The target is a bacterial ACT domain-containing protein.

Target sequence: MYGRTISFTLLAPSLWAVLETIAKTTSTPDMTRYAFKTGDNSGVIIEIFADKEMAGSQLDILKAVQSLNEQAMAKVTVVEGYSV

Starting minibinder: DLVRLLRTELRNLAEAIREGDWDRAFIVVGVVLVVIDTILLALRKELRDARAAGDEEEARRAARDIRYYLRAQRRARRAKRIIEEIRRELRNQ

A model of the two together, with the target as the first chain:
């Protein structure tokens, strides 16, 4: 198994609607996704894949959060790796 | 509701521009673009799903909405360039 963790902040809590829409729109049986609010405008999204190739094909949440970082100056940290 | 969020952020953008708050305008136009891109993502899925189901009325509706938000995206990108240019000119003073 291969995992991706995305830690981020949002400029406003209303931007959760963006991430919720992307999560609903890109739902697939090939991936397990967990999303946690760690504050009103911060969160962690965990995505779990069968392998690294699958992770490389499922980028919609990561791209949206990175676009928010680029355009709205939000902080994003991404970590990926294999299961133990 | 992303459409309501877009309407709110467009009003905030207009307000920032009217006030000459170009740093805020730059932040808000960035948010506008992310919201439009997200609406387009959802609409493209709706179009794919409608075509797969043979629902031609829904497919026409989704395609029409996609064209509308592509126009909105072009306008927002143009506004972002203008805001960036104004900010750059003010830094060079």
């Amino acid at each position: 198994m291969y995992g991706r963790t995305i830690s981020f902040t949002l400029l406003a809590p209303s931007l959760w609607a963006v991430l919720e829409t992307i999560a609903k729109t890109t739902s697939t049986p090939d991936m397990t996704r967990y999303a946690f609010k760690t504050g009103d405008n911060s969160g962690v999204i965990i995505e779990i894949f069968a392998d690294k190739e699958m992770a490389g094909s499922q980028l919609d949440i990561l791209k949206a959060v990175q676009s928010l970082n680029e355009q709205a100056m939000a902080k994003v940290t991404v970590v990926e790796g294999y299961s133990v | 509701d992303l459409v309501r969020l877009l309407r709110t952020e467009l009003r905030n953008l207009a307000e920032a521009i009217r006030e000459g708050d170009w740093d805020r305008a730059f932040i808000v136009v960035g948010v506008v673009l992310v919201v439009i891109d997200t609406i387009l993502l959802a609409l493209r899925k709706e179009l794919r799903d409608a075509r797969a189901a043979g629902d031609e009325e829904e497919a026409r509706r989704a395609a029409r909405d996609i064209r509308y938000y592509l126009r909105a995206q072009r306008r927002a990108r143009r506004a972002k360039r203008i805001i960036e240019e104004i900010r750059r000119e003010l830094r060079n003073q």

However plausible, all structures and binding effects here are computed predictions, not measurements.

In round 1, is the effect of the binder mutation Val31Arg on affinity enhancing, neutral or detrimental?

Result: Strongly detrimental, as modelled. Val31, on binder helix 2, grazes the target's Leu11 and Leu15, whereas the arginine variant finds no reliable binding position. A long, charged side chain probably suits this nonpolar patch poorly. The starting sequence remains the working design.

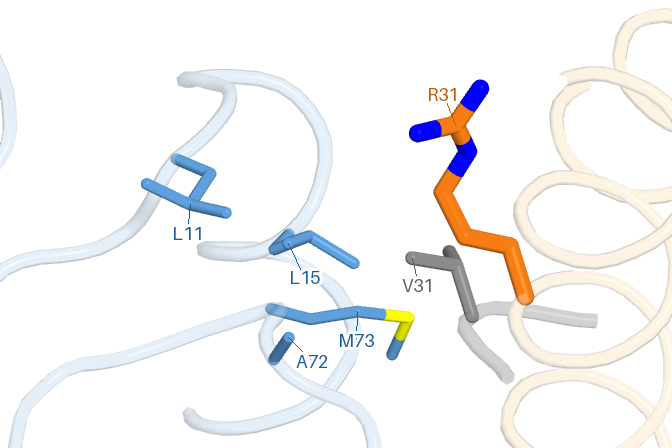
Val31Arg, with the old side chain in gray, the new one in orange, and target Leu11, Leu15, Ala72 and Met73 in blue. The close-ups each come from a single predicted structure, whose polar contacts are dashed; the description keeps to bonds found in a majority of the models.

What consequence does Arg24Tyr, on helix 2, have for binding in round 2?

Result: Predicted binding becomes stronger. Neither side chain keeps in contact with the target, so the contacts do not explain the gain. Arg24Tyr enters the working design.

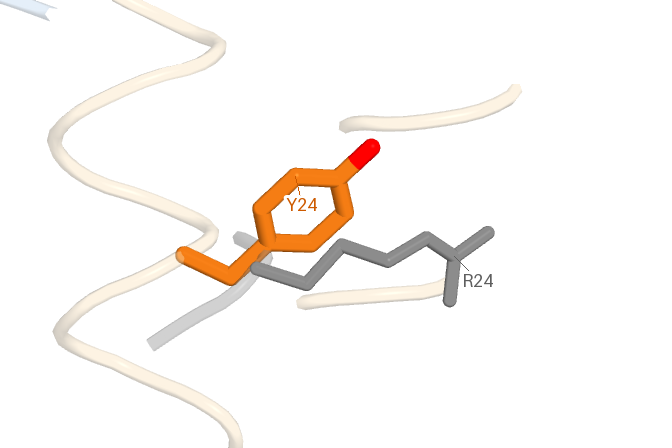
Arg24Tyr, with no target residue near enough to draw.

With Tyr24 in place, is the Val31Arg variant of round 3 likely to gain or lose affinity?

Result: It is predicted to lose a great deal. Valine's light contact with target Leu11 and Leu15 again gives way to an uncertain placement of the binder. Val31 stays.

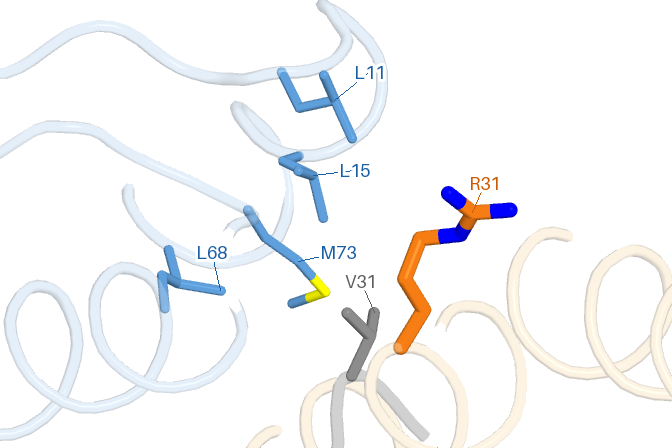
Val31Arg beside target Leu11, Leu15, Leu68 and Met73.

In round 4, do Ile17Arg and Phe26Tyr together leave the target bound more firmly than the working design does?

Result: Yes, more firmly, by prediction. Binder position 17, on helix 1, has no lasting target contact before or after. On helix 2, Phe26 only brushes target Gln71, while Tyr26 rests against it. A ring bearing a hydroxyl may suit that polar amide better, but neither mutation is tested alone, so the credit cannot be assigned. Both are carried forward.

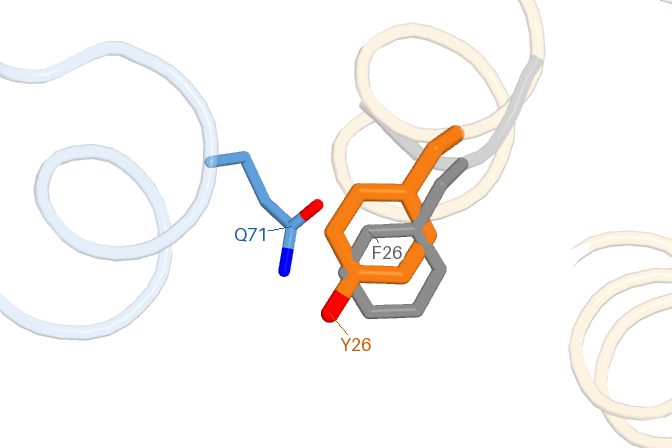
Phe26Tyr beside target Gln71.

On this updated design, is Val31Arg enhancing, neutral or detrimental in round 5?

Result: Detrimental to computed affinity. Arginine lies against target Met73 in place of valine's faint contacts with target Leu11, Leu15 and Leu68, and binder Val34 loses its contact with target Ser67. Reaching the methionine apparently does not make up for these losses, and the mutation is dropped.

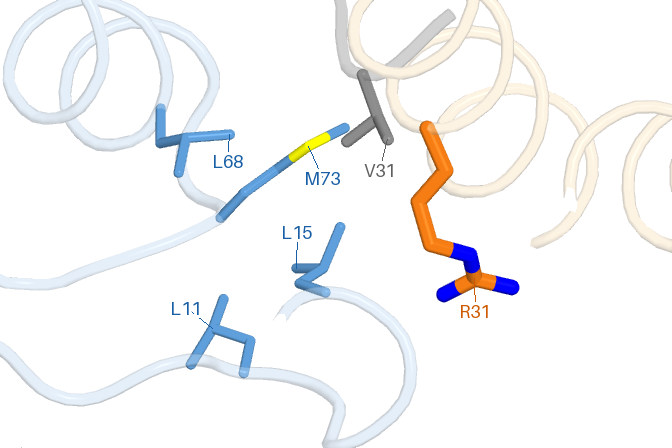
Val31Arg among target Leu11, Leu15, Leu68 and Met73.

What does Thr38Met do to binding in round 6?

Result: Modelled binding becomes much weaker. Thr38, on binder helix 2, nestles against Val18, Thr21 and Ile22 of a target helix. With methionine, no dependable complex emerges, which suggests too little room for a longer side chain. Thr38 is kept.

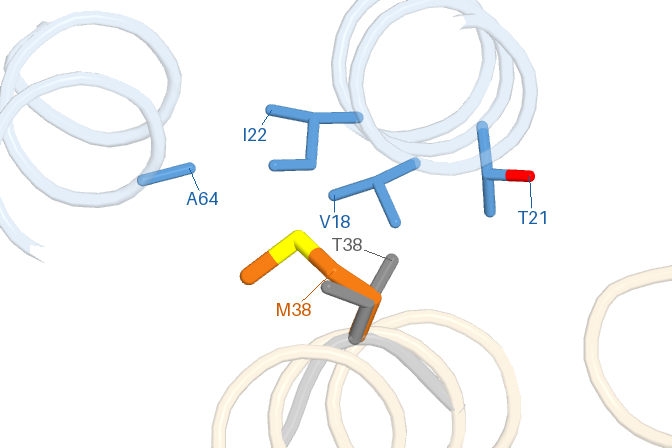
Thr38Met laid onto the earlier design's pose, with target Val18, Thr21, Ile22 and Ala64.

Is the round 7 variant, combining Tyr26Asn and Thr38Phe, likely to gain or lose affinity?

Result: A large loss is expected. In the working design, Tyr26 meets target Gln71 and Thr38 meets target Val18, Thr21 and Ile22, but the variant cannot be placed with any certainty. Phenylalanine may crowd its site and asparagine may give up the ring's contact, though their effects cannot be separated. Neither is retained.

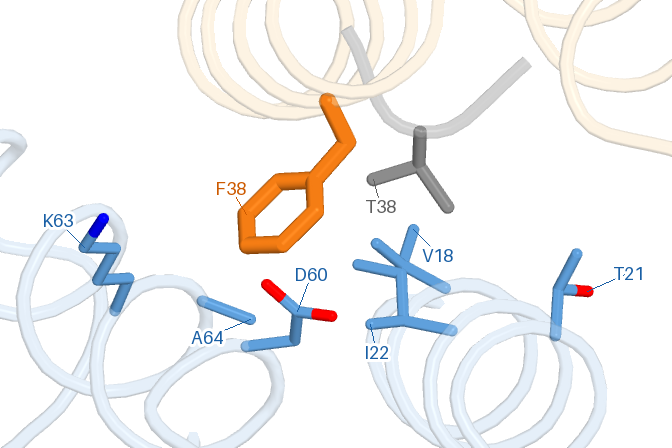
Thr38Phe with target Val18, Thr21, Ile22, Asp60, Lys63 and Ala64.

Does Leu5Arg, in round 8, give a firmer hold on the target?

Result: No, the predicted hold is far looser. Leu5, on binder helix 1, leans on target Ser14, and the arginine variant has no convincing docked arrangement. With the target's nonpolar Leu15 and Val18 nearby, a charge may be hard to accommodate. Leu5 stays.

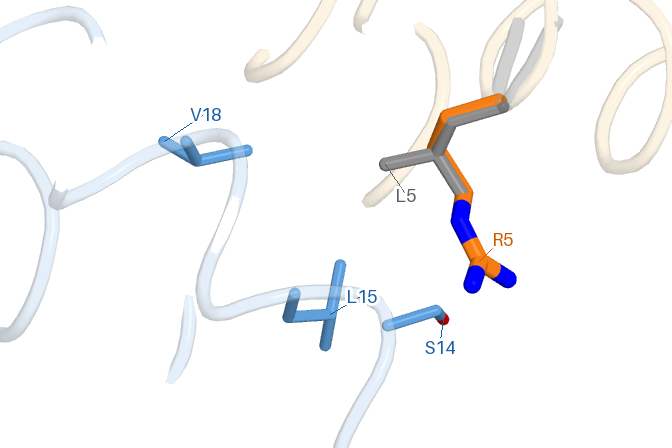
Leu5Arg laid onto the earlier design's pose, with target Ser14, Leu15 and Val18.

How should Ala42Ile be classed in round 9: enhancing, neutral or detrimental?

Result: Highly detrimental, according to the prediction. Ala42, on binder helix 2, just reaches target Thr21 and Thr25, and isoleucine leaves the binding position unresolved. Its bulk may push the facing helices apart. Alanine is kept.

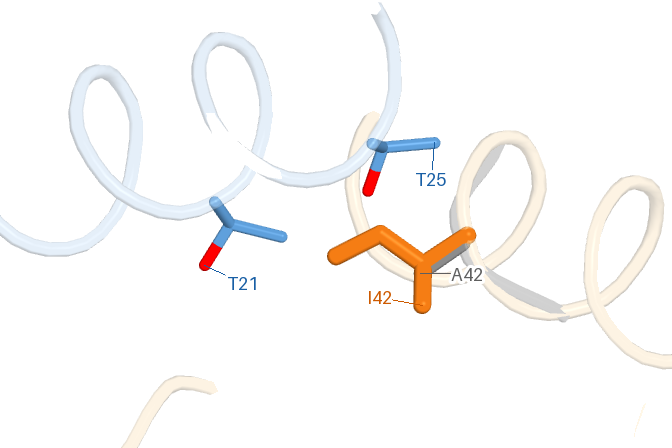
Ala42Ile laid onto the earlier design's pose, with target Thr21 and Thr25.

In round 10, how does Leu2Asn affect binding?

Result: Computed binding becomes weaker. Leu2, at the start of binder helix 1, covers target Ala17, Val18 and Thr21. Asparagine instead makes a hydrogen bond to that threonine, which seems a poor exchange for the buried nonpolar surface. Leu2 remains.

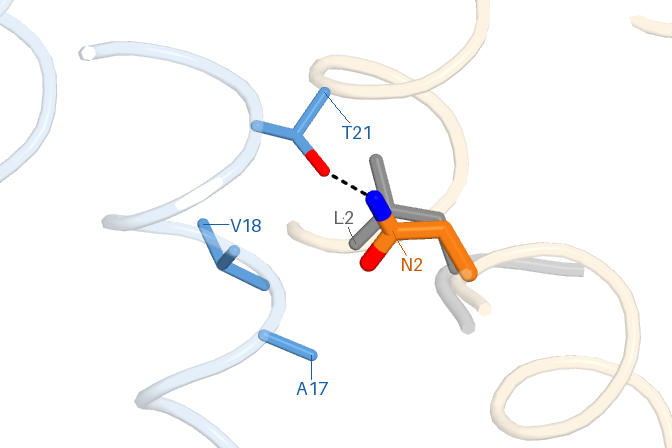
Leu2Asn beside target Ala17, Val18 and Thr21.

Is affinity likely to rise or fall with Thr38Leu in round 11?

Result: It is predicted to fall sharply. Where threonine meets target Val18, Thr21 and Ile22, leucine meets Ile22 and Thr26, and the binder shifts. Binder Leu2 leaves target Ala17, Val18 and Thr21 for Thr25, binder Leu5 picks up target Thr21, and binder Tyr26 gains a backbone hydrogen bond with target Gln71. As with methionine, the larger side chain seems not to fit the original arrangement. Thr38 stays.

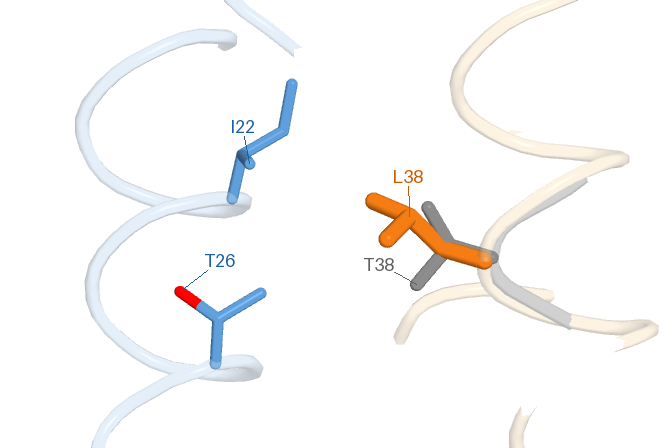
Thr38Leu with target Ile22 and Thr26, the old binder laid onto the new pose.

Do Glu15Arg and Lys80Met, paired in round 12, leave the target more firmly bound?

Result: No, about as firmly, in the prediction. Binder position 15, on helix 1, makes no persistent target contact with either residue, and position 80, on helix 3, only skims target Gln71 either way. Neither mutation is adopted.

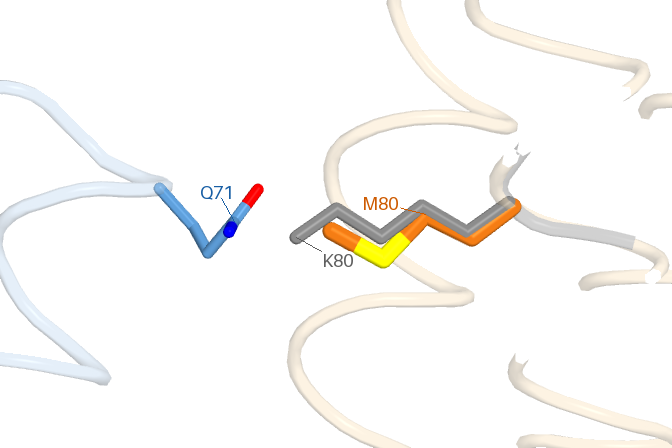
Lys80Met near target Gln71.

Is the effect of Gly30Pro in round 13 enhancing, neutral or detrimental?

Result: Enhancing for predicted affinity. Gly30, on binder helix 2, hardly reaches target Gln71, while proline's ring sits against it. Elsewhere, binder Leu5 and Val31 settle onto target Leu15, and binder Lys80 forms a salt bridge with target Glu70. Proline often disrupts helices, but here it may fill a gap or adjust the helix so that other side chains seat better. Gly30Pro joins the working design.

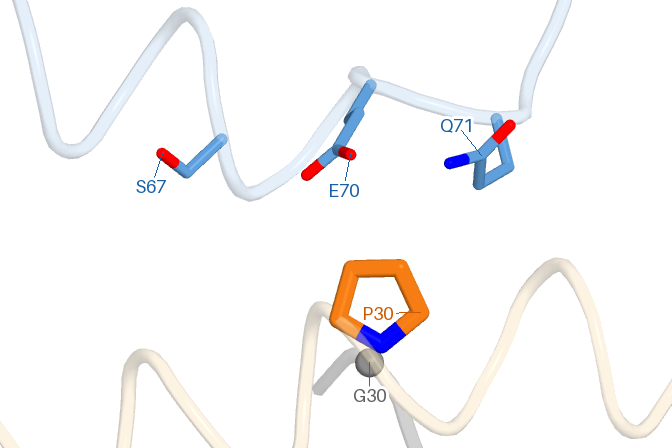
Gly30Pro with target Ser67, Glu70 and Gln71.

What consequence does Val31Arg have next to Pro30, in round 14?

Result: Modelled binding becomes far weaker. Valine now lies snugly against target Leu15 and Leu68, whereas arginine merely grazes target Ala12, and the salt bridge from binder Lys80 to target Glu70 disappears. The leucine patch again appears to prefer a compact nonpolar partner, and Val31 is kept.

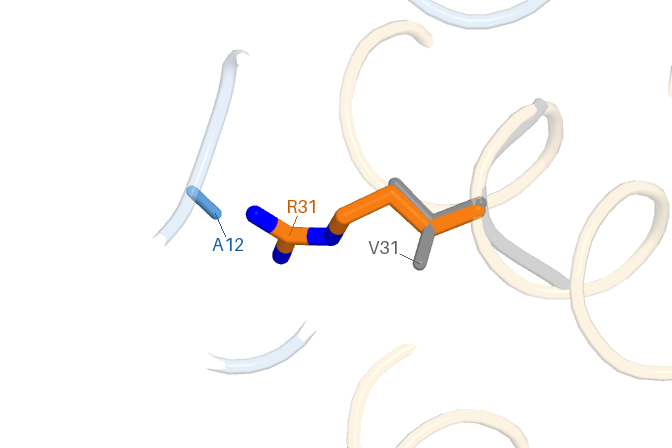
Val31Arg near target Ala12, the old binder laid onto the new pose.

Is the Ala42Thr variant of round 15 likely to gain or lose affinity?

Result: Likely neither, as computed affinity roughly holds. Threonine keeps alanine's glancing contact with target Thr21 and Thr25. Since threonine and isoleucine both branch near the backbone, isoleucine's greater size is the likelier cause of its poor showing. The working design retains Ala42.

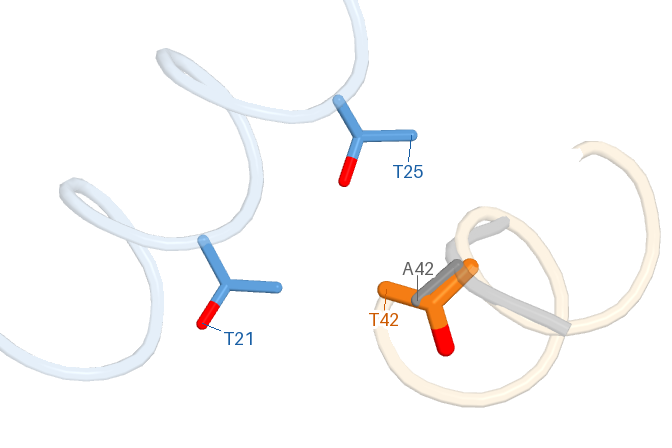
Ala42Thr beside target Thr21 and Thr25.

In round 16, does Val34Tyr hold the target more firmly than the working design does?

Result: No, much less firmly, as modelled. Val34, on binder helix 2, fits against target Ser67 and Leu68, and the tyrosine variant has no trustworthy placement. The ring is probably too large for this space, and valine stays.

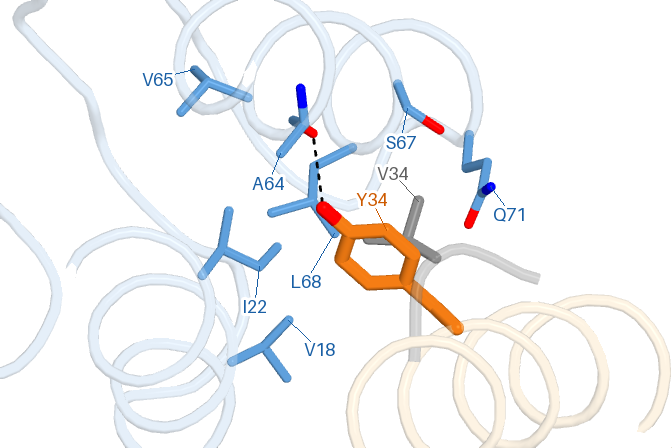
Val34Tyr amid target residues including Val18, Ile22, Ser67 and Leu68.

Which design is best overall?

It is the one carrying Ile17Arg, Arg24Tyr, Phe26Tyr and Gly30Pro, which is predicted to bind far better than the start and has a confidently modelled interface.

Final sequence: DLVRLLRTELRNLAEARREGDWDYAYIVVPVVLVVIDTILLALRKELRDARAAGDEEEARRAARDIRYYLRAQRRARRAKRIIEEIRRELRNQ

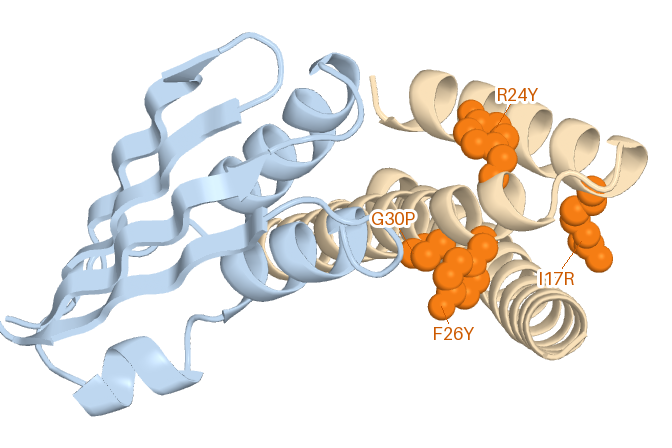
The whole final complex, with the target pale blue, the binder pale orange and the side chains that differ from the start as orange spheres.

What does this target want from a binder?

The predictions favor a closely fitted, largely nonpolar face. On binder helix 1, that means leucines at positions 2 and 5, covering target Ser14, Leu15, Ala17, Val18 and Thr21. On helix 2, it means compact side chains: Val31 against target Leu15 and Leu68, Val34 against target Ser67 and Leu68, and Thr38 against target Val18, Thr21 and Ile22. Binder Ile27, Leu41 and Lys45, never varied, extend the face over target Leu11, Ile22 and Thr25.

At the target's polar loop, the predictions favor binder Pro30 against Gln71. Binder Tyr26 also hydrogen bonds to that glutamine in the final model, though its benefit is not separated from that of Arg17. Binder Lys80 pairs with target Glu70, while binder Glu84 brings a like charge close by, with untested effect. Binder Tyr24 is favored for reasons the contacts do not reveal.

The predictions disfavor arginine at binder positions 5 and 31, asparagine at 2, and added bulk at 34 and 38. Position 42 tolerates threonine but not the larger isoleucine.